# Refining a minibinder against a Piroplasmida N-acetyltransferase

The target was a putative N-acetyltransferase from Piroplasmida, possibly one domain of the full protein.

Target sequence: MIYSRRANIYDLVSLSDCNLVNVIENYQMKYYFYHLLSWPHLTNITTNNRGRVCGYSMSKLEEDKNKSGHVTAVGVLRSFRNLGIATKVIKQTHNAMNKVYDCDCTYLYVRVTNWAAYSLYKYLGYFVDEVSKEYFHDKEDAYSMKLIFKNNL

The starting design was a 94-residue minibinder: QEEKRRERYERKMQVMAQVMDKFMDRLAKKIDKFEKGKSTEERRRIVRKIFKKLDKHFDKFMEYVKTNGNPDTLIASAEKLLKEMNDVLDEFDQ

Structure prediction before any mutation:
Amino acid sequence: MIYSRRANIYDLVSLSDCNLVNVIENYQMKYYFYHLLSWPHLTNITTNNRGRVCGYSMSKLEEDKNKSGHVTAVGVLRSFRNLGIATKVIKQTHNAMNKVYDCDCTYLYVRVTNWAAYSLYKYLGYFVDEVSKEYFHDKEDAYSMKLIFKNNL
Amino acid sequence: QEEKRRERYERKMQVMAQVMDKFMDRLAKKIDKFEKGKSTEERRRIVRKIFKKLDKHFDKFMEYVKTNGNPDTLIASAEKLLKEMNDVLDEFDQ
Repeated sequence: MIYSRRANIYDLVSLSDCNLVNVIENYQMKYYFYHLLSWPHLTNITTNNRGRVCGYSMSKLEEDKNKSGHVTAVGVLRSFRNLGIATKVIKQTHNAMNKVYDCDCTYLYVRVTNWAAYSLYKYLGYFVDEVSKEYFHDKEDAYSMKLIFKNNL
Repeated sequence: QEEKRRERYERKMQVMAQVMDKFMDRLAKKIDKFEKGKSTEERRRIVRKIFKKLDKHFDKFMEYVKTNGNPDTLIASAEKLLKEMNDVLDEFDQ
């Protein structure tokens, strides 16, 4: 049984156990604090029935784009890696972006070589918006991927 | 030896969570008070102002946690830094 809830500061201890699949790497703890304080509904975790963190998603709102979210980081423990856990936490975050923060869409960056993350986001309905050359610190390109929320008519 | 290192790490992270939990709760309450039903963008601006004032304190705290190998001395030092952080928060005028 997998449960989703908003993250708290004690959950940050457990995030080091999750294998991070995200657009931005090497996050410092203060960036987690900043997200939790600025957008309380956009950092979410999943736990098993014993309260162990199995996965998480951390997101923010874009400053320069109206009504747009940004998925900052996603991580799932290796023993729990399947479309069920990552999908669940990401969809909870999408719902919060749309219902709490009135977003119409969201963006993320994924390494062009990260086939697993790319495939997950394609499954969730993301499409490649553009290719950002040398986006990452090691100069790897990123796909900029976009999801448009359907219930904003 | 590995078990002792893991136990020390877990103790350090527990102390970090304890020290930061009450401070972060207090910070969140202060932000909520100022927000008073205002926009998400205004909340972010308040958080950014506070983080500018506390940036060095967060960096000191995180570096201390990374480098301190003794959980007992970590508690005392973390409480001292927390007092400095609370003094800054007490002076925050919104």

The target's site was mostly helical. It combined hydrophobic and aromatic residues, including Ile9, Tyr10, Met29, Phe33, Tyr34 and Leu37, with the charged Lys30 and Glu63. The binder faced it with helices 1 and 2.

All structures and binding effects here, however plausible, were computed rather than measured. Each round mutated the template, meaning the best design so far.

## Round 1: Tyr9Asn, Val47Tyr and Phe51Trp

Together, Tyr9Asn, Val47Tyr and Phe51Trp were predicted to diminish binding greatly. On binder helix 2, Val47 and Phe51 had rested against target Tyr34 and Leu37, while the binder's Tyr9 had only grazed the target. The variant could not be placed reliably, perhaps because the larger rings crowded the interface. The starting design remained the template.

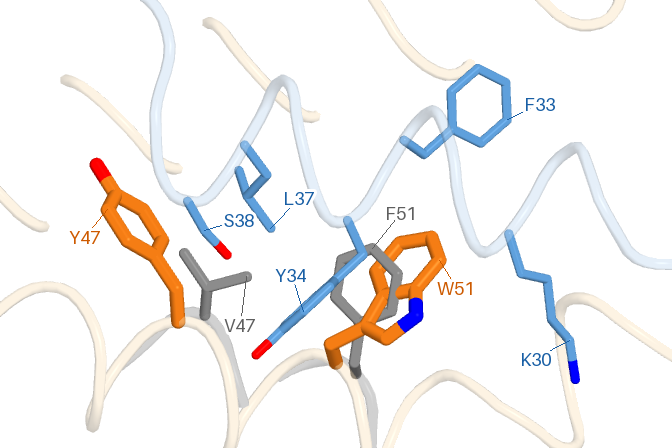
Phe51Trp and Val47Tyr, with old side chains gray, new ones orange, and target residues, including Phe33, Tyr34 and Leu37, blue. Throughout, dashed lines are the polar contacts of just the one model drawn; the text counts only contacts that most of the models share.

## Round 2: Ala17Arg, Met24Phe and Arg43Tyr

Predicted binding was far weaker with Ala17Arg, Met24Phe and Arg43Tyr, and none was kept. Binder Ala17 had touched target Tyr10, binder Met24 had nestled among target Ile9, Phe33 and Leu37, and binder Arg43 had hydrogen-bonded to that leucine's backbone. No trustworthy pose emerged, so crowding and loss of that bond were only possible causes.

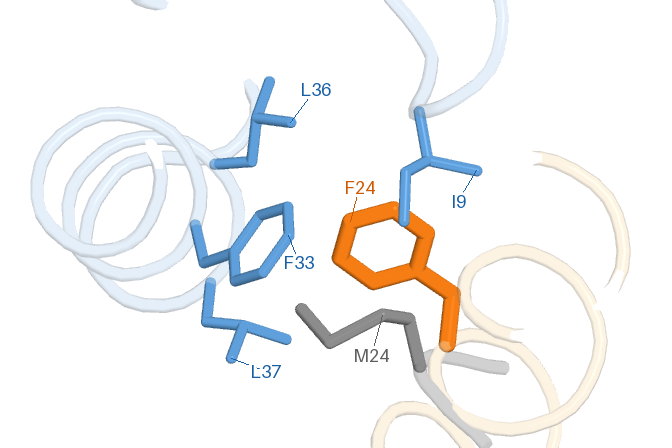
Met24Phe, overlaid on the template's pose, near target Ile9, Phe33, Leu36 and Leu37.

## Round 3: Gln18Glu, Asp21Gln and Met62Phe

The variant with Gln18Glu, Asp21Gln and Met62Phe was expected to be a stronger binder and became the template. On binder helix 1, Gln21 still lay against target Ile9 and Tyr10 and added a hydrogen bond to the Ile9 backbone. Glutamine reaches farther than aspartate and can donate such bonds as well as accept them.

On binder helix 2, Phe62 retained target Met29 and also reached target Lys30 and Phe33. Position 18 merely brushed target Tyr10 before and after. Either gain could have helped, but neither was tested alone.

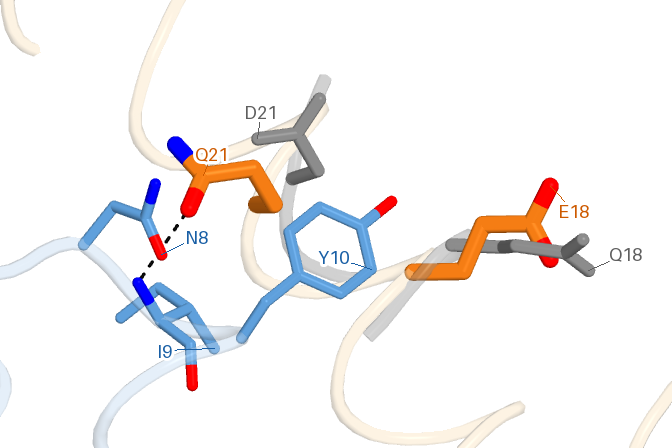
Asp21Gln and Gln18Glu beside target Asn8, Ile9 and Tyr10.

## Round 4: Leu27Phe, Val47Glu and Asp59Gln

Leu27Phe, Val47Glu and Asp59Gln were predicted to diminish binding sharply and were dropped. Binder Leu27 and Val47 had both met target Leu37, and binder Asp59 had formed a salt bridge with target Lys30. The new complex was uncertain, but burying a carboxylate beside leucine and giving up a charge pair were plausible costs.

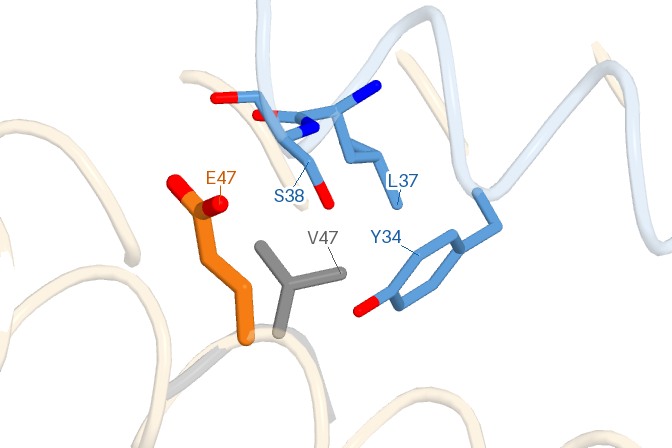
Val47Glu, overlaid on the template's pose, near target Tyr34, Leu37 and Ser38.

## Round 5: Met24Leu and Phe51Met

Met24Leu and Phe51Met were predicted to boost binding, and both entered the template. Binder Leu24 kept methionine's contacts with target Ile9, Phe33 and Leu37 and added target Leu36. Binder Met51 held on to target Lys30 and Phe33 but gave up the target's Tyr34 and Leu37.

Elsewhere, binder Met13, Met20 and Phe23 gained contacts, while binder Arg43 lost target Pro40. A branched leucine and a flexible methionine may together have let helix 1 settle more snugly.

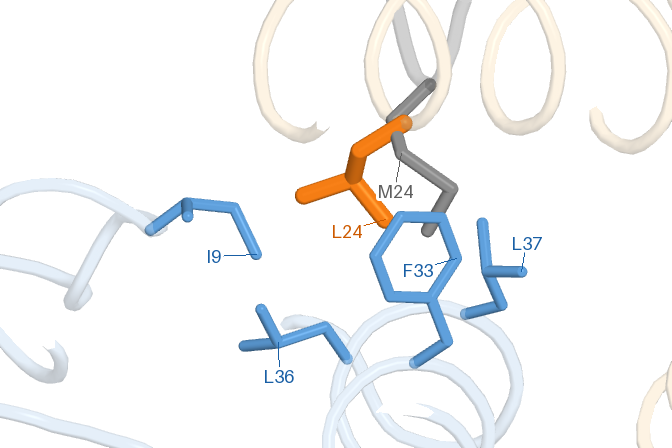
Met24Leu among target Ile9, Phe33, Leu36 and Leu37.

## Round 6: Ile31Leu and Phe58Asn

With Ile31Leu and Phe58Asn, the design was expected to be a much weaker binder, so the template stood. Binder Ile31 had touched target Leu37, and binder Phe58 had covered target Lys30 and Phe33. Although no reliable pose was found, replacing a broad ring with a small polar amide seemed a likelier cause than exchanging two similar hydrophobic residues.

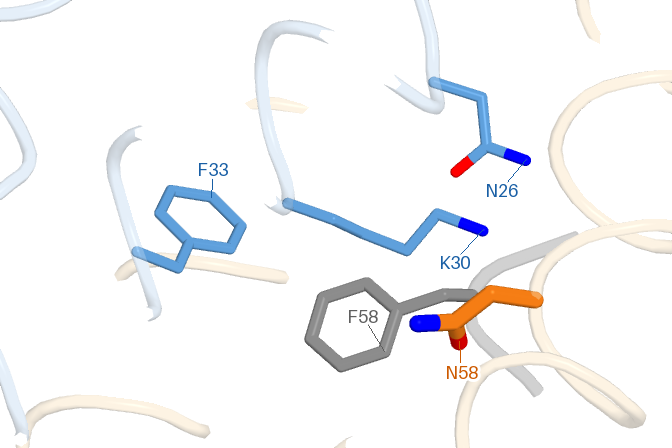
Phe58Asn near target Asn26, Lys30 and Phe33.

## Round 7: Met16Ser and Gln21Lys

Predicted binding was weaker after Met16Ser and Gln21Lys, and neither was retained. Binder Met16 had leaned on target Met29, whereas the short serine made no lasting contact. Binder Lys21 still touched target Tyr10 but lost both the packing and the hydrogen bond with target Ile9. Several neighbouring contacts also vanished, suggesting a looser fit along helix 1.

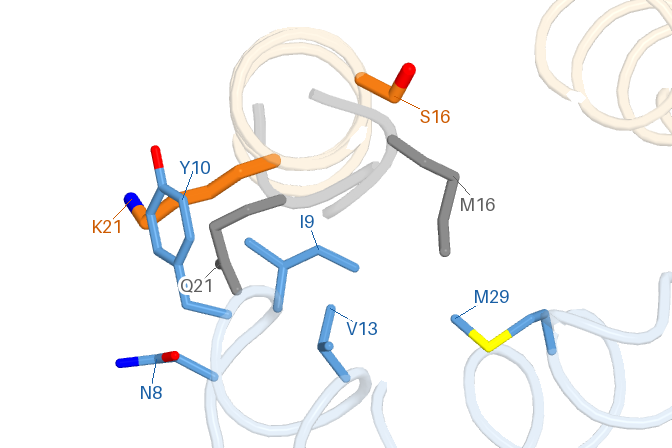
Gln21Lys and Met16Ser with target Ile9, Tyr10, Val13 and Met29.

## Round 8: Ala17Leu, Val47Ala and Phe58Leu

Combining Ala17Leu, Val47Ala and Phe58Leu was predicted to diminish binding greatly, leaving the template unchanged. Binder Leu17 kept target Val13 but lost target Tyr10, and binder Ala47 traded target Tyr34 for Ser38. Binder Leu58 retained phenylalanine's partners. The binder shifted, and its Leu24 lost target Leu37. Adding bulk on one helix while trimming the other may have unsettled the fit.

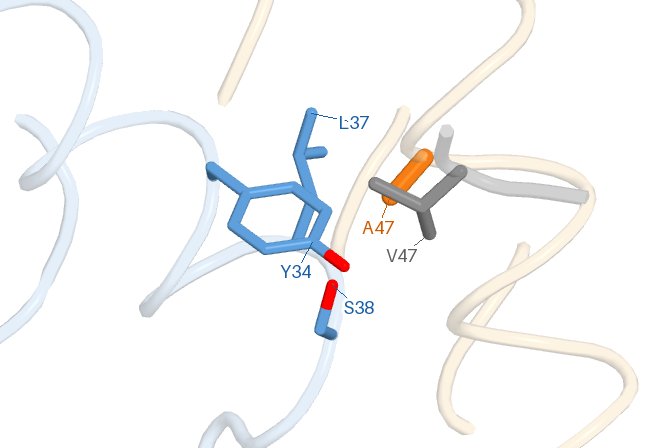
Val47Ala beside target Tyr34, Leu37 and Ser38.

## Round 9: Gln21Trp and Leu24Asp

Gln21Trp and Leu24Asp made predicted binding far weaker and were discarded. The binder moved, and its Trp21 found no steady partner to replace target Ile9 and Tyr10. Binder Asp24 lost leucine's hydrophobic contacts, making a backbone hydrogen bond with target Tyr10 instead. The cost of burying a charge may have driven the rearrangement.

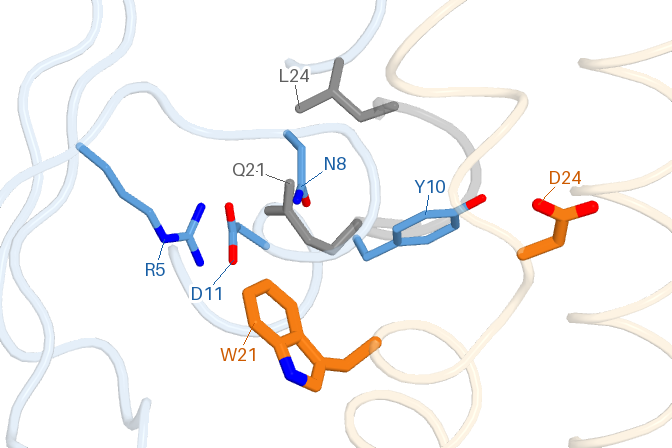
Leu24Asp and Gln21Trp, with the template laid onto the variant's pose, near target Arg5, Asn8, Tyr10 and Asp11.

## Round 10: Gln21Arg, Arg43Asn and Phe62Tyr

A design carrying Gln21Arg, Arg43Asn and Phe62Tyr was expected to be a far weaker binder and was set aside. Binder Gln21 and Arg43 had each hydrogen-bonded to the target backbone, while binder Phe62 by then lay against target Asn26 and Met29. Such bonds depend on reach and geometry, so both may have broken, though the pose was too uncertain to tell.

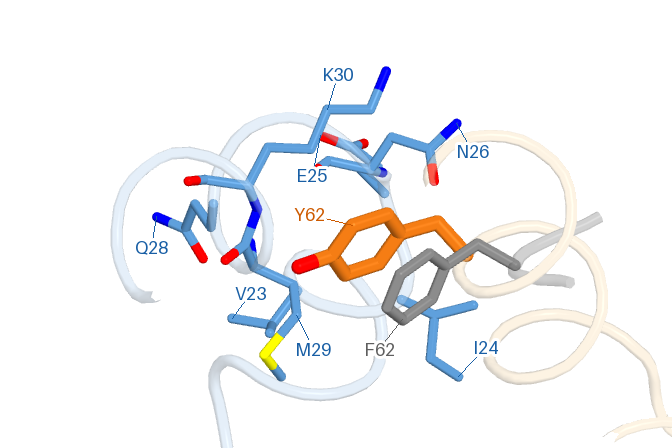
Phe62Tyr, overlaid on the template's pose, near target Glu25, Asn26 and Met29.

## Round 11: Ala28Gly and Arg44Thr

Ala28Gly and Arg44Thr left predicted binding about the same, and the template was not replaced. Binder position 28 skimmed target Leu37 either way. Binder Thr44 still touched target Tyr34 but lost arginine's hydrogen bond to it, along with the contact to target Trp39 and the salt bridge to target Glu63. Binder Met16 gained target Val13. The contacts did not explain why the losses cost so little.

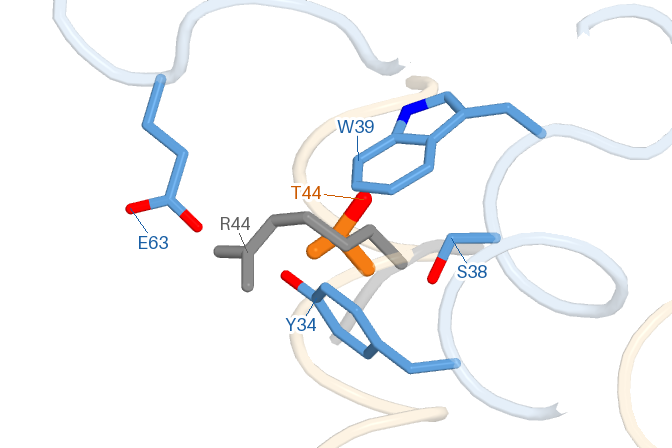
Arg44Thr with target Tyr34, Ser38, Trp39 and Glu63.

## Round 12: Phe23Leu

On its own, Phe23Leu was predicted to boost binding, and it was carried forward. At this position on binder helix 1, both side chains rested against target Phe33, so the contacts offered no clear explanation. The smaller leucine may simply have fitted more comfortably beside the target's ring.

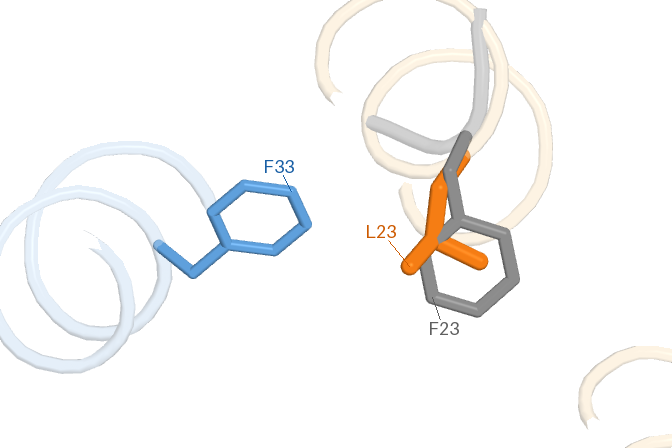
Phe23Leu beside target Phe33.

## Round 13: Arg43Glu and Arg48Val

Predicted binding became much weaker with Arg43Glu and Arg48Val, so both arginines stayed. Binder Arg43 had bonded to the backbone of target Leu37, while binder Arg48 had made a hydrogen bond to target Tyr34 and a salt bridge to target Glu63. Neither replacement could supply arginine's donors or positive charge, which may explain why no dependable pose appeared.

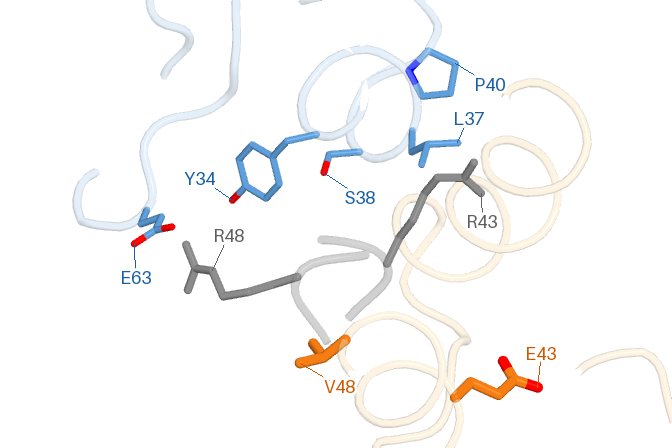
Arg48Val and Arg43Glu, overlaid on the template's pose, near target Tyr34, Leu37 and Glu63.

## Round 14: Val47Ile, Asp55Lys and Phe58Glu

Val47Ile, Asp55Lys and Phe58Glu were predicted to diminish binding severely and were not adopted. Binder Asp55 had paired with target Lys30, which a lysine would tend to repel. Binder Phe58 had covered target Met29, Lys30 and Phe33, a largely nonpolar surface for glutamate to face. Without a reliable pose, these possible costs could not be separated from isoleucine's extra bulk near target Tyr34 and Leu37.

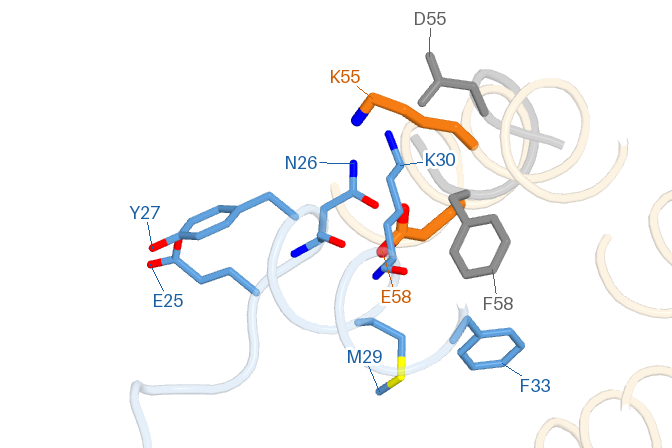
Phe58Glu and Asp55Lys, overlaid on the template's pose, near target Met29, Lys30 and Phe33.

## Round 15: Gln21Thr and Phe62Lys

The Gln21Thr and Phe62Lys variant was expected to be a weaker binder, and the template was retained. The shorter binder Thr21 hardly reached target Ile9 and Tyr10 and lacked the backbone hydrogen bond. Binder Lys62 kept target Glu25 but lost target Asn26 and Met29. Binder Asp59 also lost its hydrogen bond to target Asn26, and a new contact between binder Lys66 and target Glu25 apparently did not compensate.

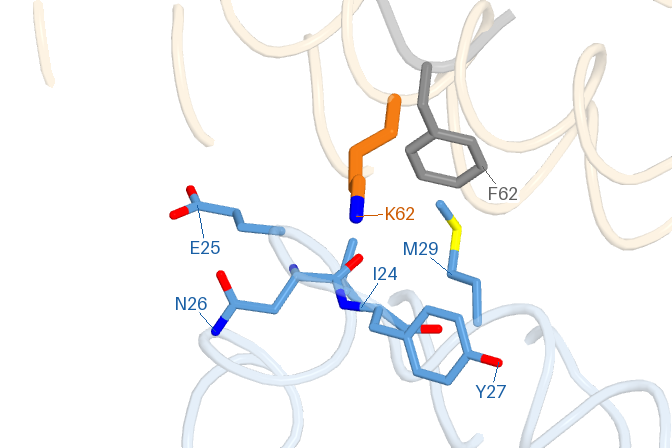
Phe62Lys near target Glu25, Asn26 and Met29.

## The resulting design

The best design carried Gln18Glu, Asp21Gln, Phe23Leu, Met24Leu, Phe51Met and Met62Phe. Its interface was modelled with confidence, and its predicted binding was far stronger than at the start.

Final sequence: QEEKRRERYERKMQVMAEVMQKLLDRLAKKIDKFEKGKSTEERRRIVRKIMKKLDKHFDKFFEYVKTNGNPDTLIASAEKLLKEMNDVLDEFDQ

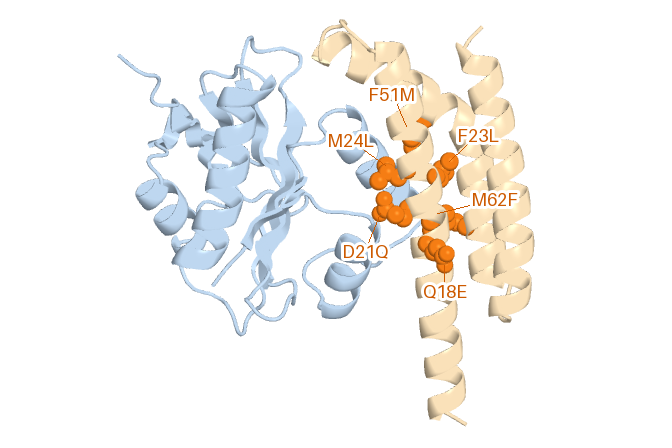
The whole final complex, with the target pale blue, the binder pale orange and side chains that differ from the start as orange spheres.

## What this target wants from a binder

The predictions favored a closely fitted hydrophobic face over target Ile9, Met29, Phe33 and Leu37. The binder supplied it with Met16, Met20, leucines at 23, 24 and 27, Ile31, Val47, Met51, and phenylalanines at 58 and 62, while its small Ala17 met target Tyr10.

Around that face, the favored design had Gln21 and Arg43 hydrogen-bonded to the target backbone, Asp55 and Asp59 paired with target Lys30, and its Arg48 paired with target Glu63. Binder Arg44 appeared more dispensable.

The predictions disfavored variants that put charged or small polar residues into the hydrophobic face, added bulky rings there, resized binder positions 17 or 47, replaced binder Gln21 or Arg43, or removed an acid facing target Lys30. Only Phe23Leu was tested alone, so the other preferences were inferred from combined mutations.